Interviewer: The target is an ester cyclase from an Acidobacteriota bacterium.

Target sequence: MDPIIERQRAIVAEHIRCENVHHWPGVYDTFVQDERAYYEVMPLGTKFLGIEGVRNFYGAIAAAFPDMHIEVLCEYDVRGCSIREVVITGTHTGEYLGLKPLGNKAHVELAAFYLFNEDTTKLIAERIYYDQARLAAQLQAKQASLPA

Starting minibinder: MSEIEYKIAQINQLLAFIRFSIKRYYEDGVSKGSLKIFISNIRDAVDQLVDAIDELIELIEEEQ

Co-folded model of the target and the binder:
Amino acid sequence: MDPIIERQRAIVAEHIRCENVHHWPGVYDTFVQDERAYYEVMPLGTKFLGIEGVRNFYGAIAAAFPDMHIEVLCEYDVRGCSIREVVITGTHTGEYLGLKPLGNKAHVELAAFYLFNEDTTKLIAERIYYDQARLAAQLQAKQASLPA
Amino acid sequence: MSEIEYKIAQINQLLAFIRFSIKRYYEDGVSKGSLKIFISNIRDAVDQLVDAIDELIELIEEEQ
Repeated sequence: MDPIIERQRAIVAEHIRCENVHHWPGVYDTFVQDERAYYEVMPLGTKFLGIEGVRNFYGAIAAAFPDMHIEVLCEYDVRGCSIREVVITGTHTGEYLGLKPLGNKAHVELAAFYLFNEDTTKLIAERIYYDQARLAAQLQAKQASLPA
Repeated sequence: MSEIEYKIAQINQLLAFIRFSIKRYYEDGVSKGSLKIFISNIRDAVDQLVDAIDELIELIEEEQ
């Protein structure tokens, strides 16, 4: 295996491992620690700039879904970019998108793009794609099936 | 979701980010050296929020 790809895979594995044990400082450490870092939410067209923007994005998500869990389904790696197809689950118990936290379970199929710095030692960015309409419907369902 | 509903969701995400950032400032005690970075992050989110609101106005006007 390409040593650059091995290093990329190790960084992404550590990033996701930290997310799954909710060790948020470990997640932030996988990014560059300056203004180059960013997090991009493609379905909503939002971008959170700098390492502080990344920290605050994750903080908001962690507050809304304190039991968030990520299952990796597929892995793709090219030099400079790693892609993971995942399922993210969590219980909606905090404020998110102005939606009332009804305690519904989220089940989100998602593609995460991890973009690396030039020497492939840190992430510059994470970019995510998922079905926003399906997520919104899940969070608003009063019996986990259909809204009124 | 309609284009308007997507835009409202975008606006809400930016508001949640700003609120959390301010909460973190008060609870964690951001140092004076980090204050410029904190303000810059808030300003970046506000700039996106203004753009999103302008786009929402255009979407509403198009429906009329």

All structures and outcomes here are computed, with no experiment behind them.

The first candidate changes the binder's Phe17 to Gln, Phe20 to Glu and Ile37 to Ala. What happens?

Designer: The modelled interface improves greatly, making this the current lead. Gln17 keeps touching target Phe48 and Asn56 and adds a hydrogen bond to the target's Lys47 backbone. Glu20 covers the same patch as phenylalanine, while Ala37 only grazes target Glu52. Binder Asp28 also gains a salt bridge with target Arg55. No single replacement can take the credit.

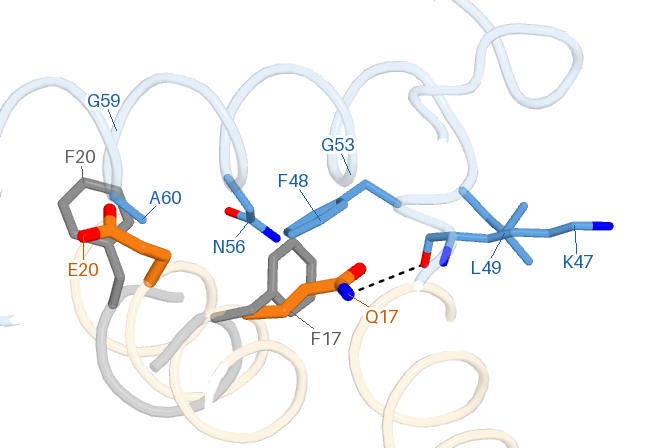
Phe17 to Gln and Phe20 to Glu near target Lys47, Phe48 and Asn56, with old side chains gray, new ones orange and target residues blue. Here and below, any dashes link polar atoms that lie close in one sampled model; the text counts only contacts that most of the models share.

Interviewer: What about Asn12 to Tyr, Gln17 to Phe and Val50 to Glu?

Designer: These are predicted to weaken binding sharply, and the binder has no reliable placement. Tyrosine and phenylalanine displace side chains that hydrogen-bond to the target backbone at Leu97 and Lys47. Val50 had no stable target contact to lose.

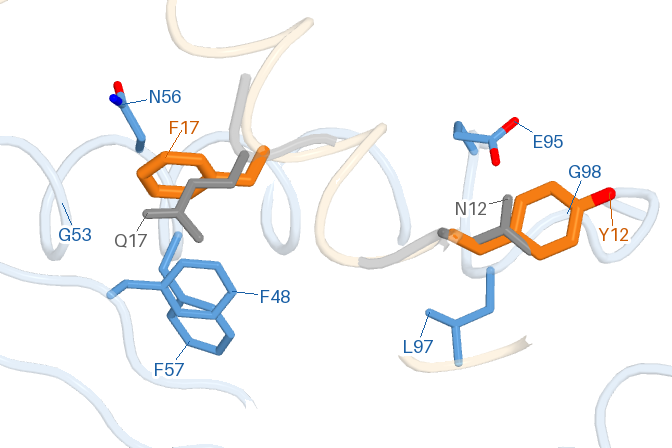
Gln17 to Phe and Asn12 to Tyr, with target Phe48, Asn56 and Leu97.

Interviewer: And Gln10 to Leu, Gln13 to Ala and Ser21 to His?

Designer: The set is computed to be very unfavorable, leaving the binding mode uncertain. In the lead, Gln10 hydrogen-bonds to the target's Leu44 and Gly45 backbone, Gln13 to target Thr46, and Ser21 to target Asn56. Leucine and alanine side chains cannot make such bonds, which may explain the loss.

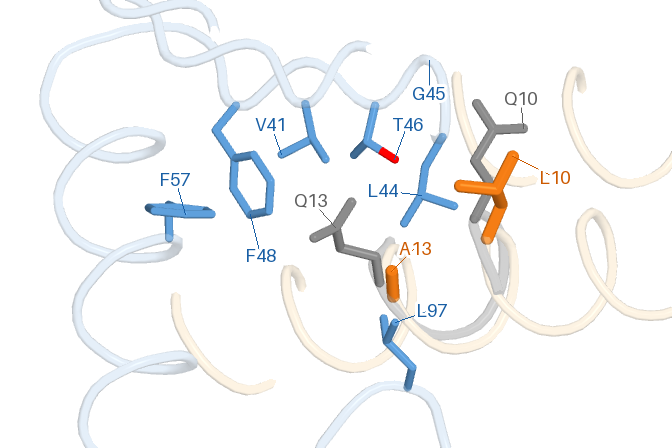
Gln13 to Ala and Gln10 to Leu, overlaid on the earlier pose beside target Leu44, Gly45 and Thr46.

Interviewer: How do Ala9 to Gly and Ser40 to Thr fare?

Designer: They are expected to hurt badly, and no dependable complex emerges. Ala9 touches target Leu44, while Ser40 has no lasting contact. Glycine removes that methyl group and may loosen the first helix.

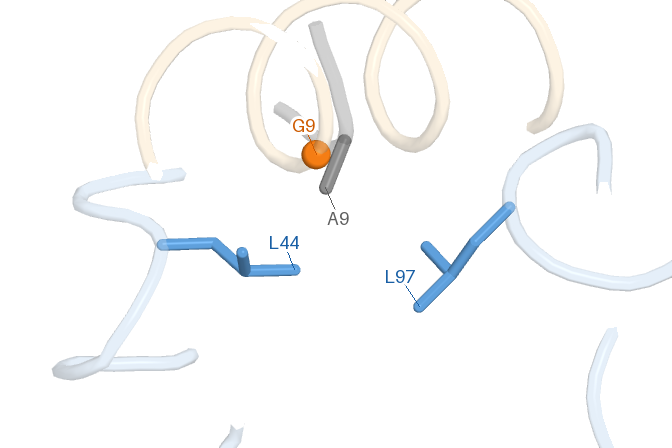
Ala9 to Gly beside target Leu44 and Leu97.

Interviewer: Suppose Ala37 to Val, Asp44 to Met and Gln48 to Trp?

Designer: The modelled interface deteriorates severely, and the arrangement is in doubt. In the lead, Asp44 rests against target Leu49 and Gln48 hydrogen-bonds to the target's Lys47 backbone. Larger, greasier groups may suit this strand poorly.

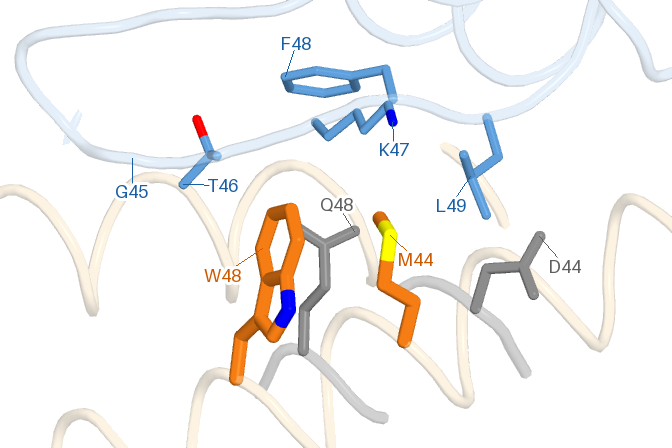
Gln48 to Trp and Asp44 to Met near target Lys47 and Leu49.

Interviewer: What comes of Arg24 to Asn and Ala37 to Lys?

Designer: The pair is predicted to be helpful and becomes the current lead. Asn24 keeps the hydrogen bond to target Asn56. It gives up arginine's salt bridge with target Glu52, but also removes a positive charge beside target Arg55, plausibly a worthwhile trade. Lys37 makes no consistent contact.

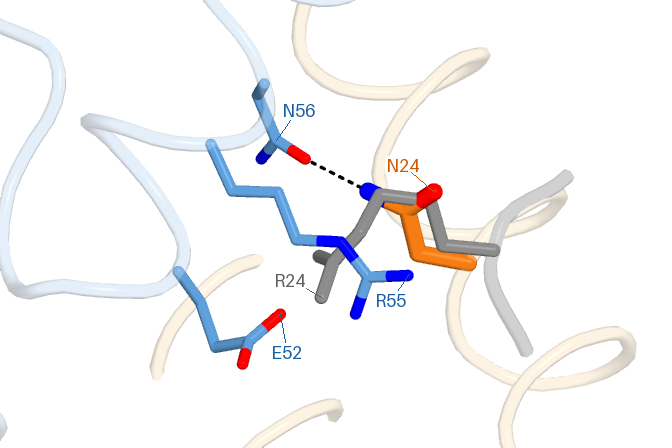
Arg24 to Asn among target Glu52, Arg55 and Asn56.

Interviewer: Now Gln17 to Trp with Asp44 to His?

Designer: Together they are predicted to be very harmful. Gln17's bond to the target backbone and Asp44's contact with target Leu49 are both at stake, but without a trustworthy structure neither replacement can be singled out.

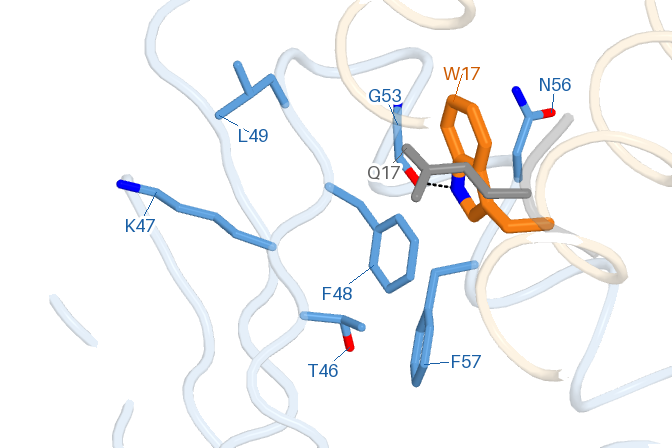
Gln17 to Trp near target Lys47, Phe48 and Asn56.

Interviewer: And Ser2 to Thr, Gln17 to Trp and Glu20 to Trp?

Designer: This is computed to be strongly unfavorable. Trp17 trades the bond to target Lys47 for one to the target's Gly53 backbone and reaches target Phe57. Trp20 leaves target Asn56 and extends to target Ala63, while position 2 stays out of contact. Two bulky rings a helical turn apart may be hard to seat.

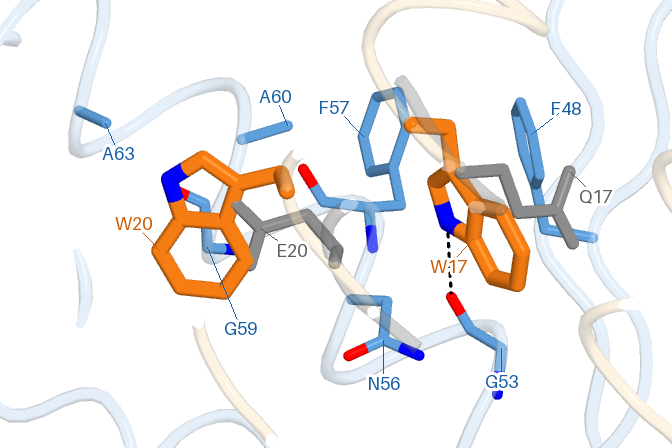
Gln17 to Trp and Glu20 to Trp, with target Gly53, Asn56, Phe57 and Ala63.

Interviewer: What of Ala9 to Lys, Asp28 to Asn and Gln48 to His?

Designer: Binding is predicted to weaken greatly, with no convincing placement. Neutral Asn28 cannot keep the salt bridge with target Arg55. Lysine also brings charge near the target's hydrophobic Leu44, and histidine may miss the target's Lys47 backbone.

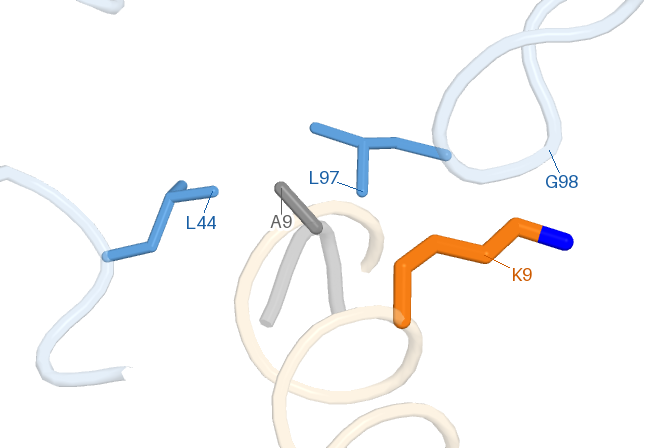
Ala9 to Lys near target Leu44, Leu97 and Gly98.

Interviewer: Take Asn12 to His, Gln17 to Trp and Asn41 to Gln.

Designer: The modelled interface improves, and this candidate becomes the current lead. Trp17 gives up glutamine's hydrogen bond but spreads over target Thr46 through Leu49, Gly53 and Asn56. The longer Gln41 keeps its bond to target Asn56 and adds bonds to the target's Leu49 and Gly53 backbone. His12 loses its backbone bond but touches target Leu97 and Gly98, and binder Lys37 gains a salt bridge with target Glu52. Given the earlier results, tryptophan's value seems to depend on its companions.

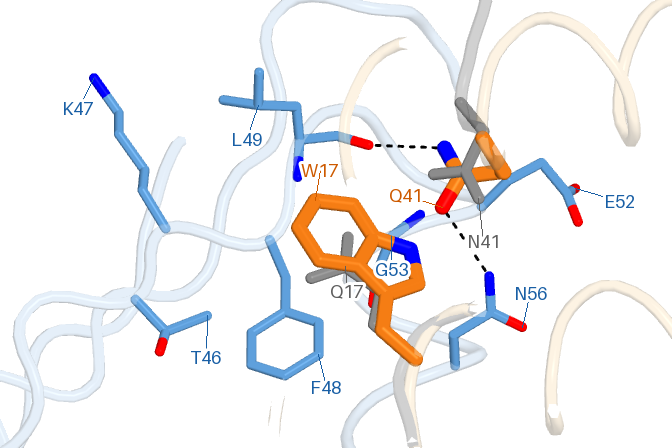
Gln17 to Trp and Asn41 to Gln, with target Phe48, Leu49, Gly53 and Asn56.

Interviewer: How about Glu20 to Trp and Ser21 to Ala?

Designer: They are expected to hurt considerably, and the docking becomes unreliable. Both original residues meet target Asn56. Alanine lacks serine's hydrogen-bonding hydroxyl, and tryptophan again adds bulk beside binder Trp17.

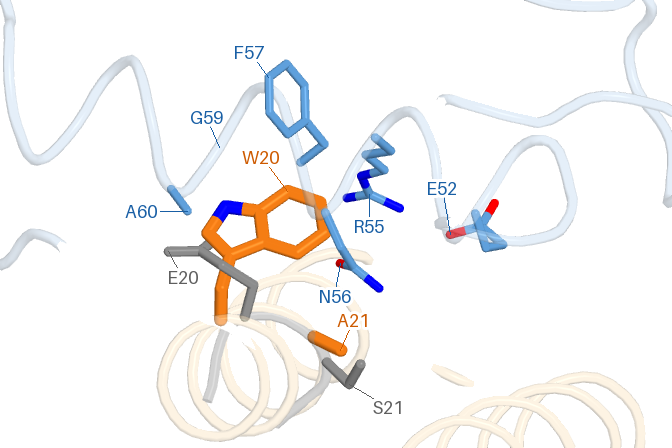
Glu20 to Trp and Ser21 to Ala, overlaid on the earlier pose near target Asn56, Gly59 and Ala60.

Interviewer: And Met1 to Leu, Gln41 to Lys and Gln48 to Thr?

Designer: The prediction is very unfavorable, with no settled binding mode. Met1 touches target Gln132 and Ala133 in the lead. Lysine cannot both donate and accept hydrogen bonds as Gln41 can, and threonine may be too short to reach the target's Lys47 backbone.

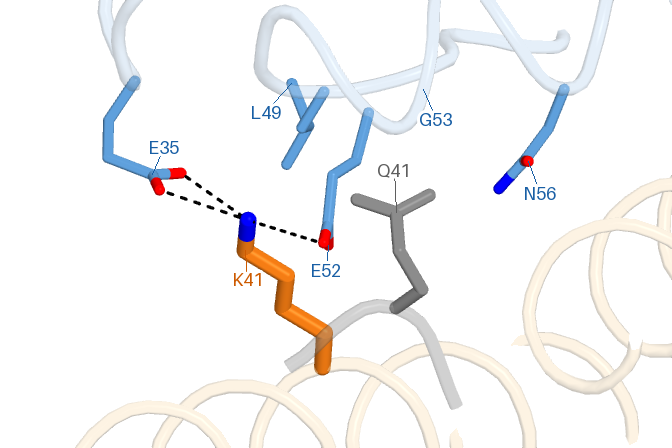
Gln41 to Lys near target Leu49, Gly53 and Asn56.

Interviewer: What follows from Tyr6 to Asn, Gln10 to Thr and Leu14 to Ile?

Designer: The modelled interface deteriorates markedly. Asn6 still meets target Gln132, and Ile14 target Thr46. The shorter Thr10 bonds to the target's Leu44 backbone but misses Gly45, and binder Met1 loses its contacts. The start of the helix may be less well anchored.

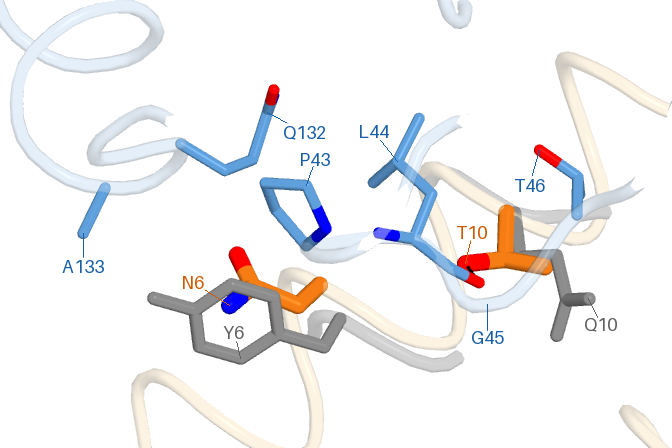
Gln10 to Thr and Tyr6 to Asn beside target Leu44, Gly45 and Gln132.

Interviewer: Consider Glu20 to Trp, Ser21 to Ala and Asp44 to His.

Designer: This is predicted to be very harmful, with the placement unresolved. The first two replacements, beside target Asn56, already fare badly together, and histidine in place of the aspartate facing target Leu49 brings no rescue.

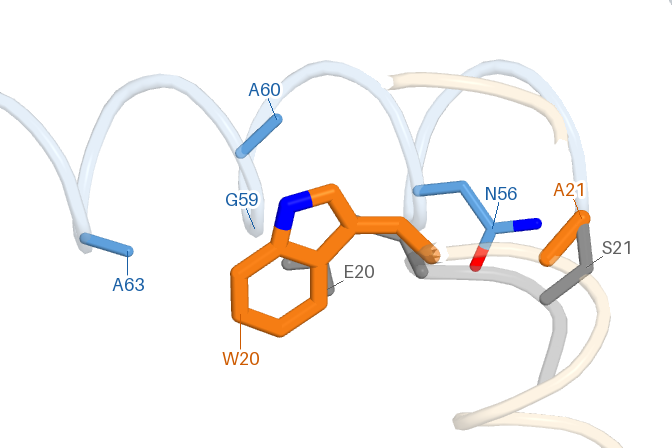
Glu20 to Trp and Ser21 to Ala, with target Asn56, Ala60 and Ala63.

Interviewer: And Ala9 to His, Trp17 to Tyr and Asn24 to Arg?

Designer: They are predicted to weaken binding substantially, although His9 gains a hydrogen bond to target Gln132. The smaller Tyr17 loses target Thr46, Lys47 and Leu49. Arg24 regains its salt bridge with target Glu52 but again sits near the target's positive Arg55, while binder Lys37 switches from target Glu52 to Glu35. Lost coverage and repulsion may outweigh the gains.

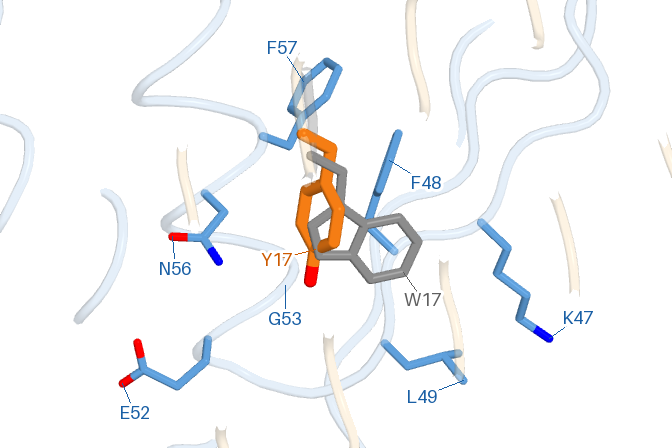
Trp17 to Tyr among target Lys47, Phe48, Leu49 and Asn56.

Interviewer: What about Ile8 to Val and Ser40 to Lys?

Designer: These are expected to hurt greatly, and the predicted complex is unreliable. Neither original residue consistently touches the target, so contacts do not explain it.

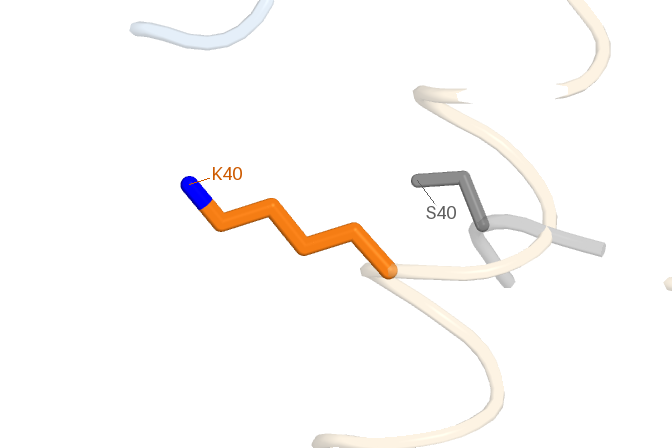
Ser40 to Lys, with no target residue close enough to be drawn.

Interviewer: Which design comes out best?

Designer: The one carrying His12, Trp17, Glu20, Asn24, Lys37 and Gln41. Its interface is confidently modelled and computed to be far more favorable than the starting one.

Final sequence: MSEIEYKIAQIHQLLAWIRESIKNYYEDGVSKGSLKKFISQIRDAVDQLVDAIDELIELIEEEQ

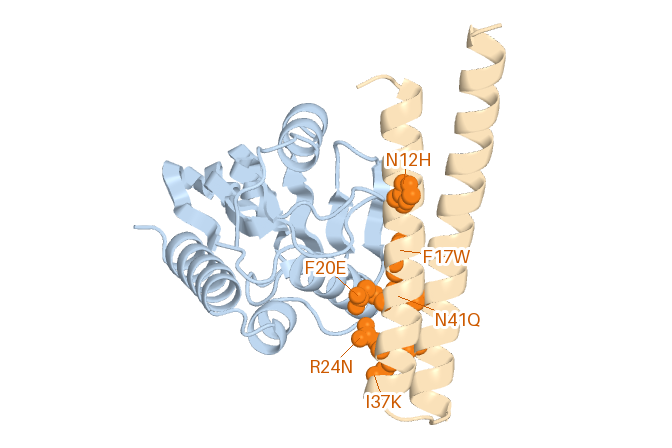
The final complex, with the target pale blue, the binder pale orange and side chains that differ from the start as orange spheres.

Interviewer: What does this target want from a binder?

Designer: Replacements came in groups, so the lessons are inferences. The predictions favor glutamines at binder positions 10, 13, 41 and 48, hydrogen-bonding along target Leu44 to Gly53, largely to backbone. They favor tryptophan at 17, spread around target Phe48, when accompanied by His12 and Gln41. Target Asn56 suits polar neighbors: Glu20, Ser21 and Asn24. Binder Asp28 and Lys37 complement the charges of target Arg55 and Glu52.

The predictions disfavor tryptophan at 20, arginine at 24, and shortening those glutamines or making them hydrophobic. Ala9, Ser40 and Asp44 also seem best kept, since every candidate that changes one of them fares far worse.